The target is ribosomal-protein-alanine acetyltransferase from Dorea.

Target sequence: MEIIEIKKDQQQYISEIAALESDIFPDPWSEKSIRDTLENPQARIWAIISRQAPPCSCASTAPEHAGKPQLLGYVIFYYVLDEGEIARIATSPQHRRQGVAVRLLEKMRAFSYEQNITRWLLDVRISNETAIHFYKAAGFAEDGVRKNFYANPPEDAILMSCEVETSGSDRA

Starting binder sequence: MRLDLAQYSERAIERFKRRLPEYREPLEEAIERFKRDPTESNEQLLDFIFRIMERRLRQEEAAER

The predicted pose of the binder on its target:
């Protein structure tokens, strides 16, 4: 597994993120939204990829198809001053429970440490018990509820936040 | 998610900027991005900034008793 920051000239990964959005979410972000994120200086996209050997039946033929990277998961992270938000986070259904989301949060912590981001926020569908448990295990706490925040289908959101250790917090 | 921006009047936005001036520039830029191109990405960023500012204002008002 390798973590990369997605750049706007990496059309292949942008398209793969949009495809994973459509596969996972009932209200996916468009490819245009993913691209617009990369034009925003207040946003970062990190992805986990896996470089696997192709199913090669003959090693002497076309090596140009060797090891096409596979997208395992991604996070879209916004930050303003000392606060950050998990805007989107997803793991490929075929690679769940392999620490992909944990690795993405570790990258967010390292970035937050360097940028003096002291707090993370997110919203999550109230019915998404798996995600809520994951966030609680990562240190998030419930802050409240936004009634009917989601539309397709209509559903309440749980607001969650966590405090994040930074270089500035080590003073004294 | 669909942000309902109709609930944020020009007066409310100016109050945010006046009370929390450190967020003025990020908020203005996010509003401009969203007005120019109302993608899910730009909507999410604007919602995030409003949430930060609403929470900060509530904290300040609670401290001002």
């Amino acid at each position: 597994m390798e973590i990369i920051e997605i750049k706007k000239d990496q059309q292949q990964y942008i398209s793969e993120i949009a495809a994973l959005e459509s596969d996972i979410f009932p209200d996916p972000w468009s490819e245009k939204s993913i691209r617009d994120t990369l034009e925003n200086p207040q946003a970062r996209i990190w992805a986990i990829i896996s470089r696997q050997a192709p199913p090669c039946s003959c090693a002497s033929t076309a090596p140009e198809h060797a090891g096409k990277p596979q997208l395992l998961g991604y996070v879209i992270f916004y930050y303003v001053l000392d606060e950050g938000e998990i805007a989107r986070i997803a793991t490929s259904p075929q690679h769940r429970r392999q620490g992909v989301a944990v690795r993405l949060l570790e990258k967010m912590r390292a970035f937050s440490y360097e940028q003096n981001i002291t707090r993370w926020l997110l919203d999550v569908r109230i019915s998404n018990e798996t995600a809520i448990h994951f966030y609680k295990a990562a240190g998030f706490a419930e802050d409240g509820v936004r009634k009917n925040f989601y539309a397709n289908p209509p559903e309440d959101a749980i607001l969650m936040s966590c405090e994040v250790e930074t270089s500035g917090s080590d003073r004294a | 998610m669909r942000l309902d921006l109709a609930q944020y009047s020009e007066r409310a936005i100016e109050r945010f900027k006046r009370r929390l001036p450190e967020y003025r520039e990020p908020l203005e830029e996010a509003i401009e991005r969203f007005k120019r191109d109302p993608t899910e990405s730009n909507e999410q960023l604007l919602d995030f900034i409003f949430r930060i500012m609403e929470r900060r204002l509530r904290q300040e008002e609670a401290a001002e008793r």

All structures and binding outcomes here are computed, not measured.

## Variant 1

Is the starting binder, the current lead, better or worse with alanine in place of Glu25, isoleucine in place of Thr39 and lysine in place of Arg56?

Neither; predicted binding stays comparable. Ile39 trades a hydrogen bond to the target's Asp36 for packing, Lys56 keeps the salt bridges to its Asp82 and Glu83, and position 25 makes no steady contact.

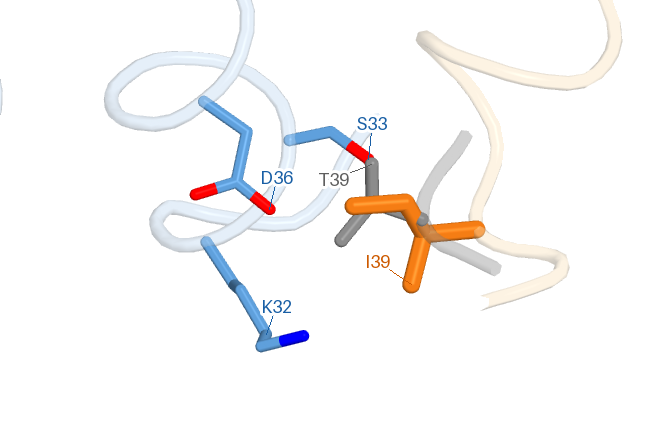
Isoleucine (orange) in place of Thr39 (gray), with the target's Lys32, Ser33 and Asp36 (blue). Each close-up shows one of several predicted models, with close polar atoms joined by dashes; the description keeps to bonds found in a majority of the models.

## Variant 2

Is it worth putting arginine in place of Glu40, leucine in place of Ile49 and glutamate in place of Ile52?

Probably not; binding is predicted to fall sharply. Arg40 loses hydrogen bonds to the target's Ser30 and Ser33, and Glu52 brings negative charge beside its Glu83. Either could hurt. Leu49 preserves packing against the target's Val80.

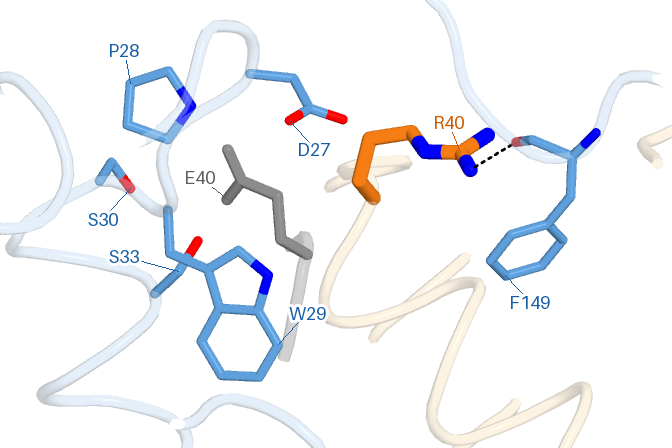
Arginine in place of Glu40, with the target's Trp29, Ser30 and Ser33.

## Variant 3

What is the net effect of valine in place of Glu40 and serine in place of Arg55?

No net effect is predicted. Val40 still rests against the target's Trp29 and Ser33, while Ser55 exchanges a salt bridge to its Glu83 for a hydrogen bond to its Arg119. Neither original charge appears essential.

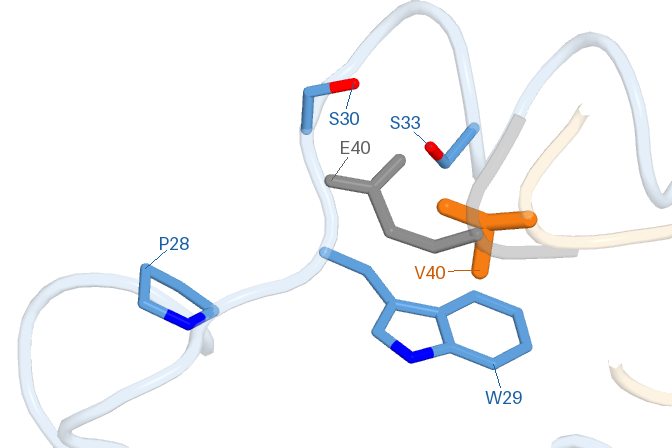
Valine in place of Glu40, with the target's Trp29 and Ser33.

## Variant 4

Is binding enhanced by tyrosine in place of both Phe48 and Arg51, with histidine in place of Arg55?

No, it is greatly diminished in the prediction. On the binder's third helix, Tyr48 hydrogen-bonds to the target's backbone but loses contact with its Tyr78 and Tyr79. The departing arginines also take away salt bridges to the target's Glu83, Glu85 and Asp123, so the cost may be shared.

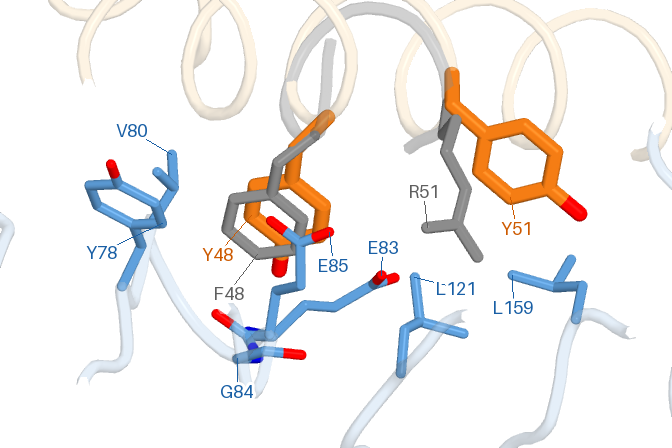
Tyrosine in place of Phe48 and Arg51, with the target's Tyr78, Glu85 and Leu121.

## Variant 5

What is expected from aspartate in place of Glu29 and lysine in place of Ile52?

Probably much weaker binding. Asp29 only grazes the target. Lys52 forms salt bridges to the target's Asp82 and Glu83, but the binder's Arg56 loses its bridge to Glu83. The new charge may simply compete for an existing partner.

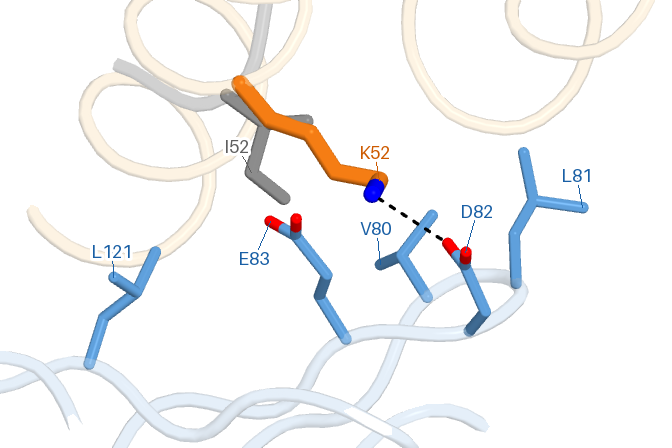
Lysine in place of Ile52, with the target's Asp82 and Glu83.

## Variant 6

Does isoleucine in place of Met1, with histidine in place of Ile52, improve recognition?

No, predicted recognition worsens greatly. Ile1 keeps contact with the target's Phe149, and His52 adds packing on its Val80 and a hydrogen bond to its Glu83. These contacts don't explain the drop, though the variants so far suggest that position 52 dislikes polar side chains.

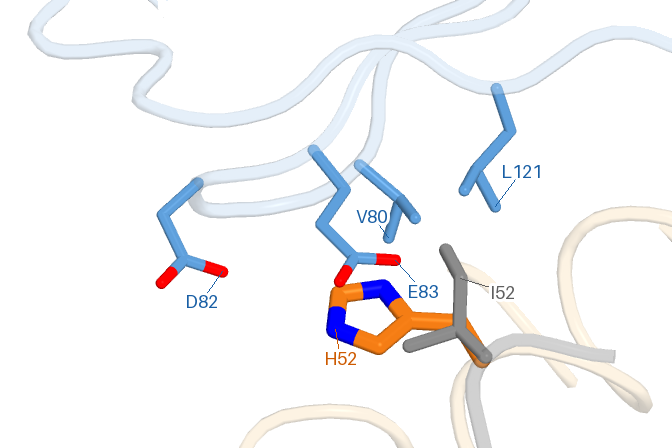
Histidine in place of Ile52, with the target's Val80 and Glu83.

## Variant 7

Is the binder better or worse with alanine in place of Arg11, arginine in place of Gln44 and lysine in place of Arg56?

Neither, by prediction. Arg44 keeps glutamine's packing and forms salt bridges to the target's Glu85 and Asp123, without evident benefit. Lys56 bridges only to the target's Glu83, and position 11 has no lasting contact.

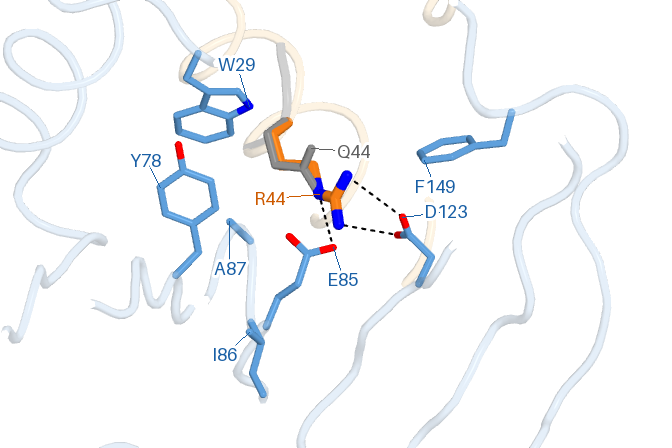
Arginine in place of Gln44, with the target's Trp29, Glu85 and Asp123.

## Variant 8

Would glutamate in place of Gln7, tyrosine in place of Leu20 and methionine in place of Ile49 pay off?

Not for binding; no change is expected. Positions 7 and 20 stay off the interface, and Met49, also hydrophobic, takes over the contact with the target's Val80.

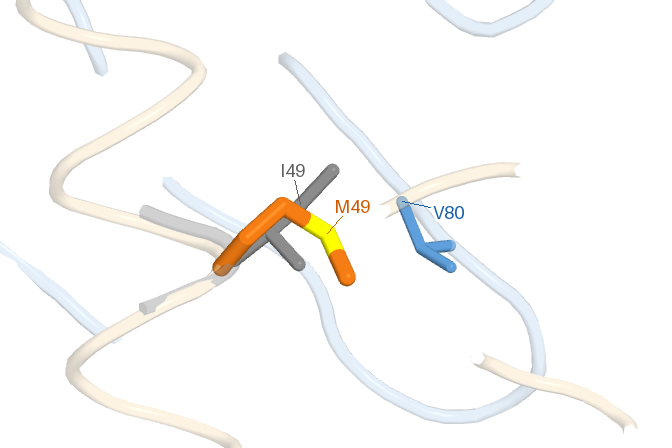
Methionine in place of Ile49, with the target's Val80.

## Variant 9

What is the net effect of proline in place of Met1, tryptophan in place of Leu45 and valine in place of Ile52?

A predicted gain, and this variant becomes the current lead. Leucine reached only the target's Tyr78, whereas tryptophan's broad ring also covers its Gln42 and Tyr79. Val52 adds contact with the target's Val80, while Pro1 lets go of its Phe149. Wider packing plausibly helps, but no edit is isolated.

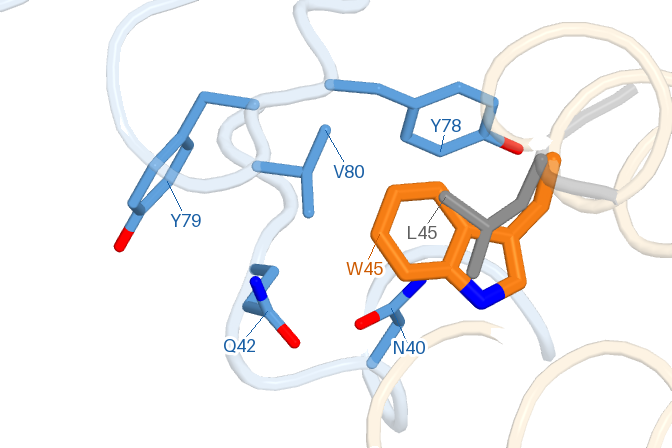
Tryptophan in place of Leu45, with the target's Gln42, Tyr78 and Tyr79.

## Variant 10

Is binding enhanced by asparagine in place of Arg2, isoleucine in place of Thr39 and phenylalanine in place of Gln44?

No, it is predicted to be essentially unaltered. Asn2 only brushes the target, and Ile39 again swaps a hydrogen bond for packing. Phe44 retains the target's Trp29 but loses its Tyr78 and Glu85, suggesting a tolerant position.

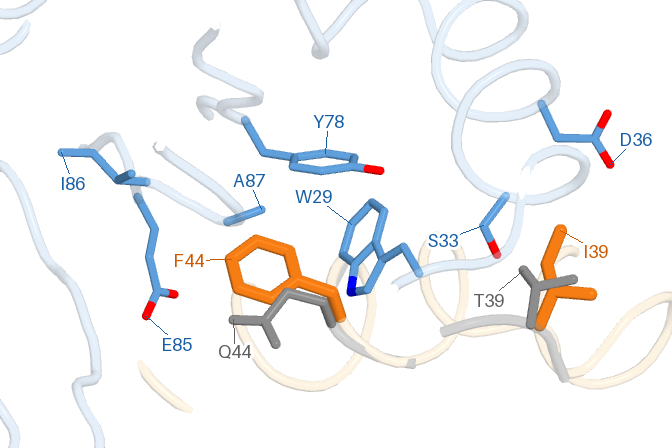
Phenylalanine in place of Gln44 and isoleucine in place of Thr39, with the target's Trp29 and Asp36.

## Variant 11

What is expected from glycine in place of Pro38 and alanine in place of Gln59?

Probably unchanged binding. Neither position holds a steady contact before or after. The binder's Arg56 loses its salt bridges, which hints that they are dispensable.

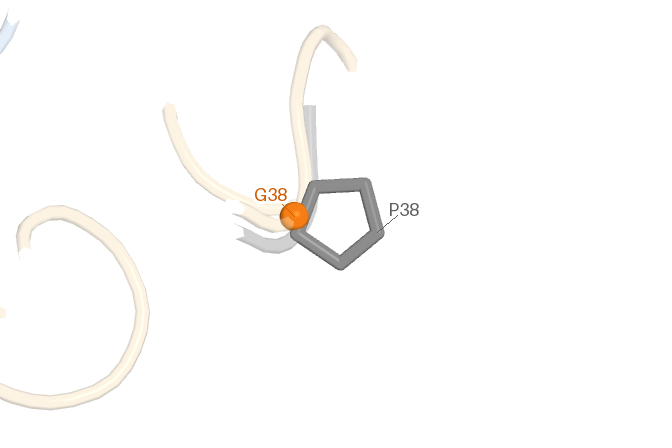
Glycine in place of Pro38, with no target residue near enough to draw.

## Variant 12

Does asparagine in place of Arg2, with tyrosine in place of Leu3, improve recognition?

Yes, predicted recognition improves, and both edits join the current lead. Two previously unengaged loop positions now meet the target's Phe149: Asn2 through a backbone-to-backbone hydrogen bond, Tyr3 through packing. Asn2 brought no gain in variant 10, so the aromatic ring may help seat this loop.

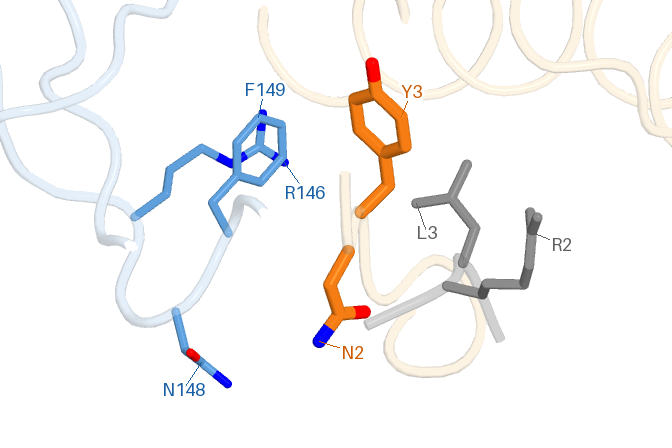
Asparagine in place of Arg2 and tyrosine in place of Leu3 near the target's Phe149, with the old binder overlaid on the new pose.

## Variant 13

Is the binder better or worse with methionine in place of Pro1, isoleucine in place of Thr39 and glutamine in place of Trp45?

Worse, by prediction. Gln45 hydrogen-bonds to the target's Asn40 but gives up packing on its Gln42 and Tyr79. Met1 loses the target's Tyr150, which proline reaches in the current lead, and Tyr3 slips off its Phe149. Lost packing seems likelier to blame than the previously tolerated Ile39.

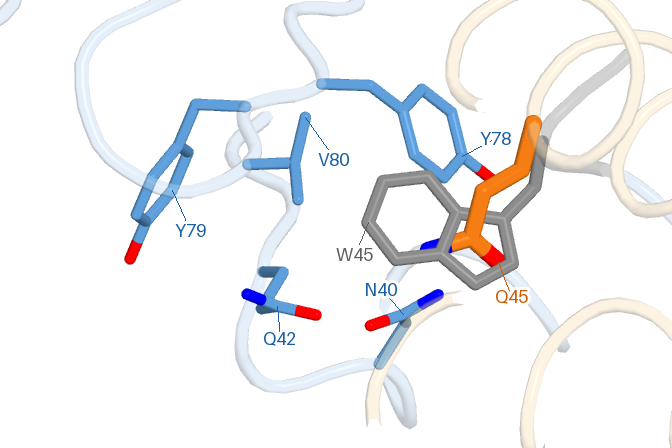
Glutamine in place of Trp45, with the target's Asn40, Gln42 and Tyr79.

## Variant 14

Is it worth trying tyrosine in place of both Pro26 and Phe34, with lysine in place of Arg56?

Not for binding; no change is expected. On the second helix, Tyr26 extends beyond the target's Val80 to its Gln42 and Leu81, while Tyr34 stays out of contact. Lys56 bridges to the target's Asp82 and Glu83. Extra contact need not bring a gain.

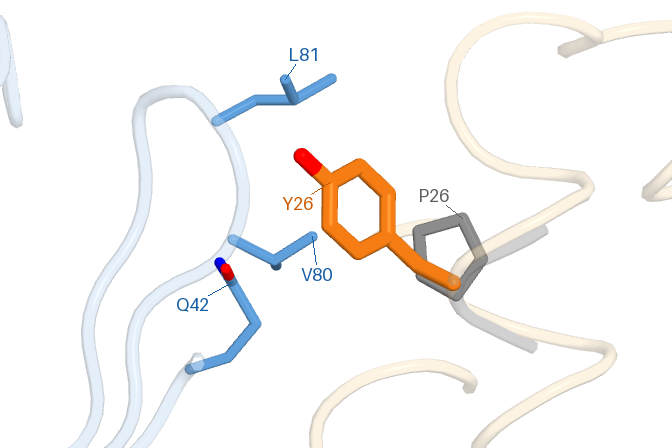
Tyrosine in place of Pro26, with the target's Gln42, Val80 and Leu81.

## Variant 15

What is the net effect of isoleucine in place of Thr39 and phenylalanine in place of Gln44?

None is predicted. Both shed hydrogen bonds, to the target's Asp36 and the backbone of its Ala87 respectively, but still pack, Phe44 against its Trp29 and Tyr78. Those bonds appear replaceable.

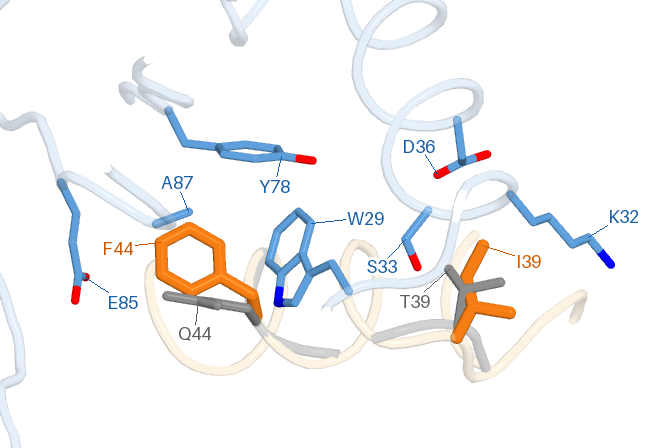
Phenylalanine in place of Gln44 and isoleucine in place of Thr39, with the target's Trp29, Asp36 and Tyr78.

## Variant 16

Is binding enhanced by valine in place of Asn2, glycine in place of Arg33 and leucine in place of Trp45?

No, a steep decline is predicted. Leu45 touches only the target's Tyr78, Gly33 abandons its Asn40, and the binder's first three residues all release its Phe149. Glycine may also loosen the second helix, so the causes cannot be separated.

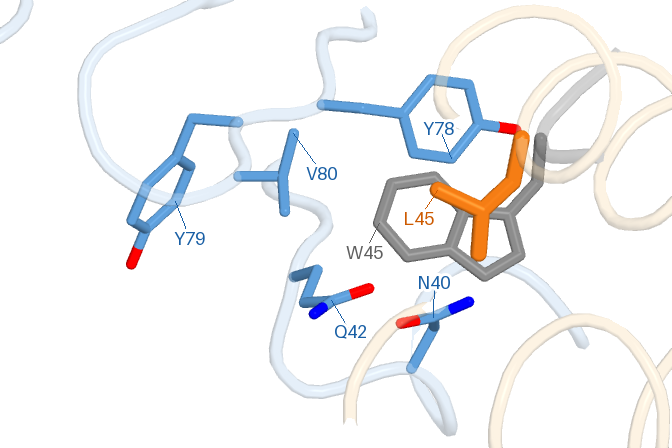
Leucine in place of Trp45, with the target's Gln42, Tyr78 and Tyr79.

## Variant 17

What is expected from tryptophan in place of Phe48 and tyrosine in place of Arg55?

Probably diminished binding. Trp48 keeps phenylalanine's contacts, but the binder's Trp45 loses the target's Tyr79, perhaps through crowding. Tyr55 forfeits the salt bridge to the target's Glu83, though serine did so earlier without apparent cost.

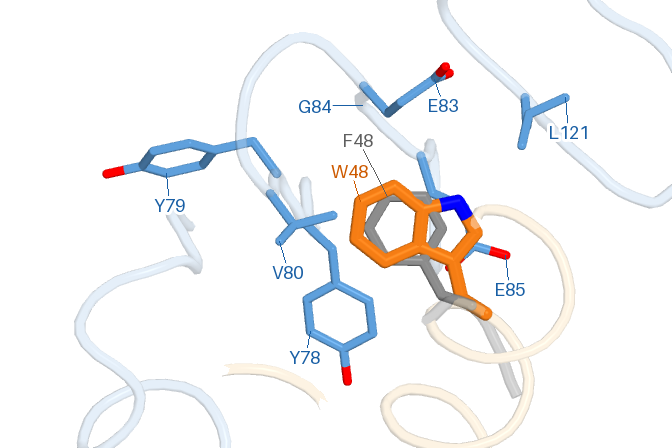
Tryptophan in place of Phe48, with the target's Tyr79, Val80 and Leu121.

## Variant 18

Does recognition improve with lysine in place of Arg33, asparagine in place of Asp37 and glutamine in place of Phe48?

No, it is predicted to worsen severely. Of the strand surface that phenylalanine covered, including the target's Tyr78, Val80 and Leu121, polar Gln48 keeps only Glu85, probably the main loss. Lys33 scarcely reaches the target's Asn40, and Asn37 replaces a salt bridge to its Lys32 with hydrogen bonding.

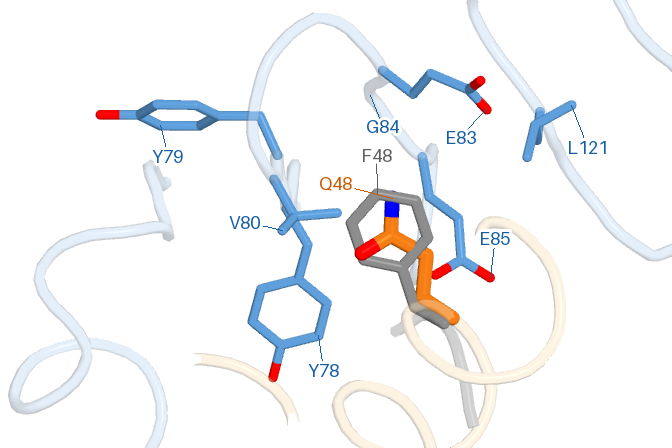
Glutamine in place of Phe48, with the target's Tyr78, Val80, Glu85 and Leu121.

## Variant 19

Is the binder better or worse with glycine in place of Pro1 and tyrosine in place of Arg56?

Worse, by prediction. Gly1 loses the target's Phe149 and Tyr150, and Tyr3 also disengages, perhaps because the loop is more flexible. Tyr56 exchanges a salt bridge to the target's Asp82 for packing and a hydrogen bond with its Glu83, which may also contribute.

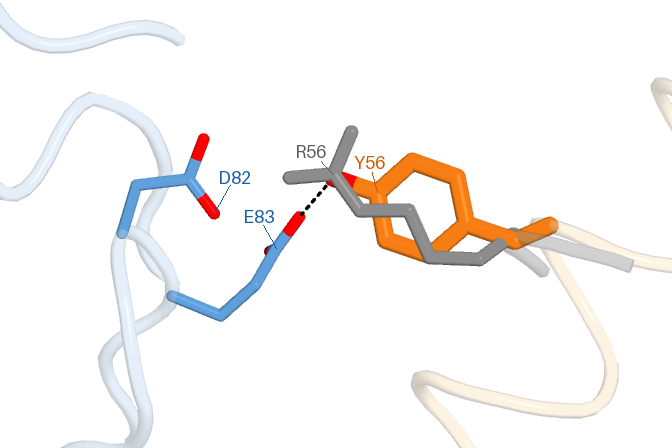
Tyrosine in place of Arg56, with the target's Asp82 and Glu83.

## What the predictions favor

The best design overall is variant 12, which carries Pro1, Asn2, Tyr3, Trp45 and Val52.

Final binder sequence: PNYDLAQYSERAIERFKRRLPEYREPLEEAIERFKRDPTESNEQWLDFIFRVMERRLRQEEAAER

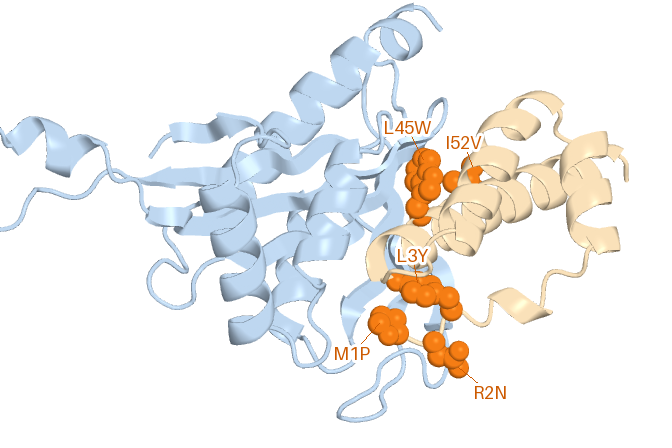
The final complex, with the target pale blue, the binder pale orange and changed side chains as orange spheres.

The predictions favor a hydrophobic face on the binder's third helix, laid across the target's strands around Tyr78, Val80 and Leu121. It takes phenylalanine at 48, tryptophan at 45, a nonpolar residue at 49 and a small aliphatic one at 52. Pro1, Asn2 and Tyr3 add a second hold around the target's Phe149, and Arg51 pairs with its Asp123. Binder positions 39, 40, 44, 55 and 56 tolerate some substitution.

Although every variant combines edits, the predictions argue against charged or polar residues at 52, replacing Phe48, shrinking Trp45 and disturbing the first three residues. They give no support to trading this packing for extra hydrogen bonds or salt bridges.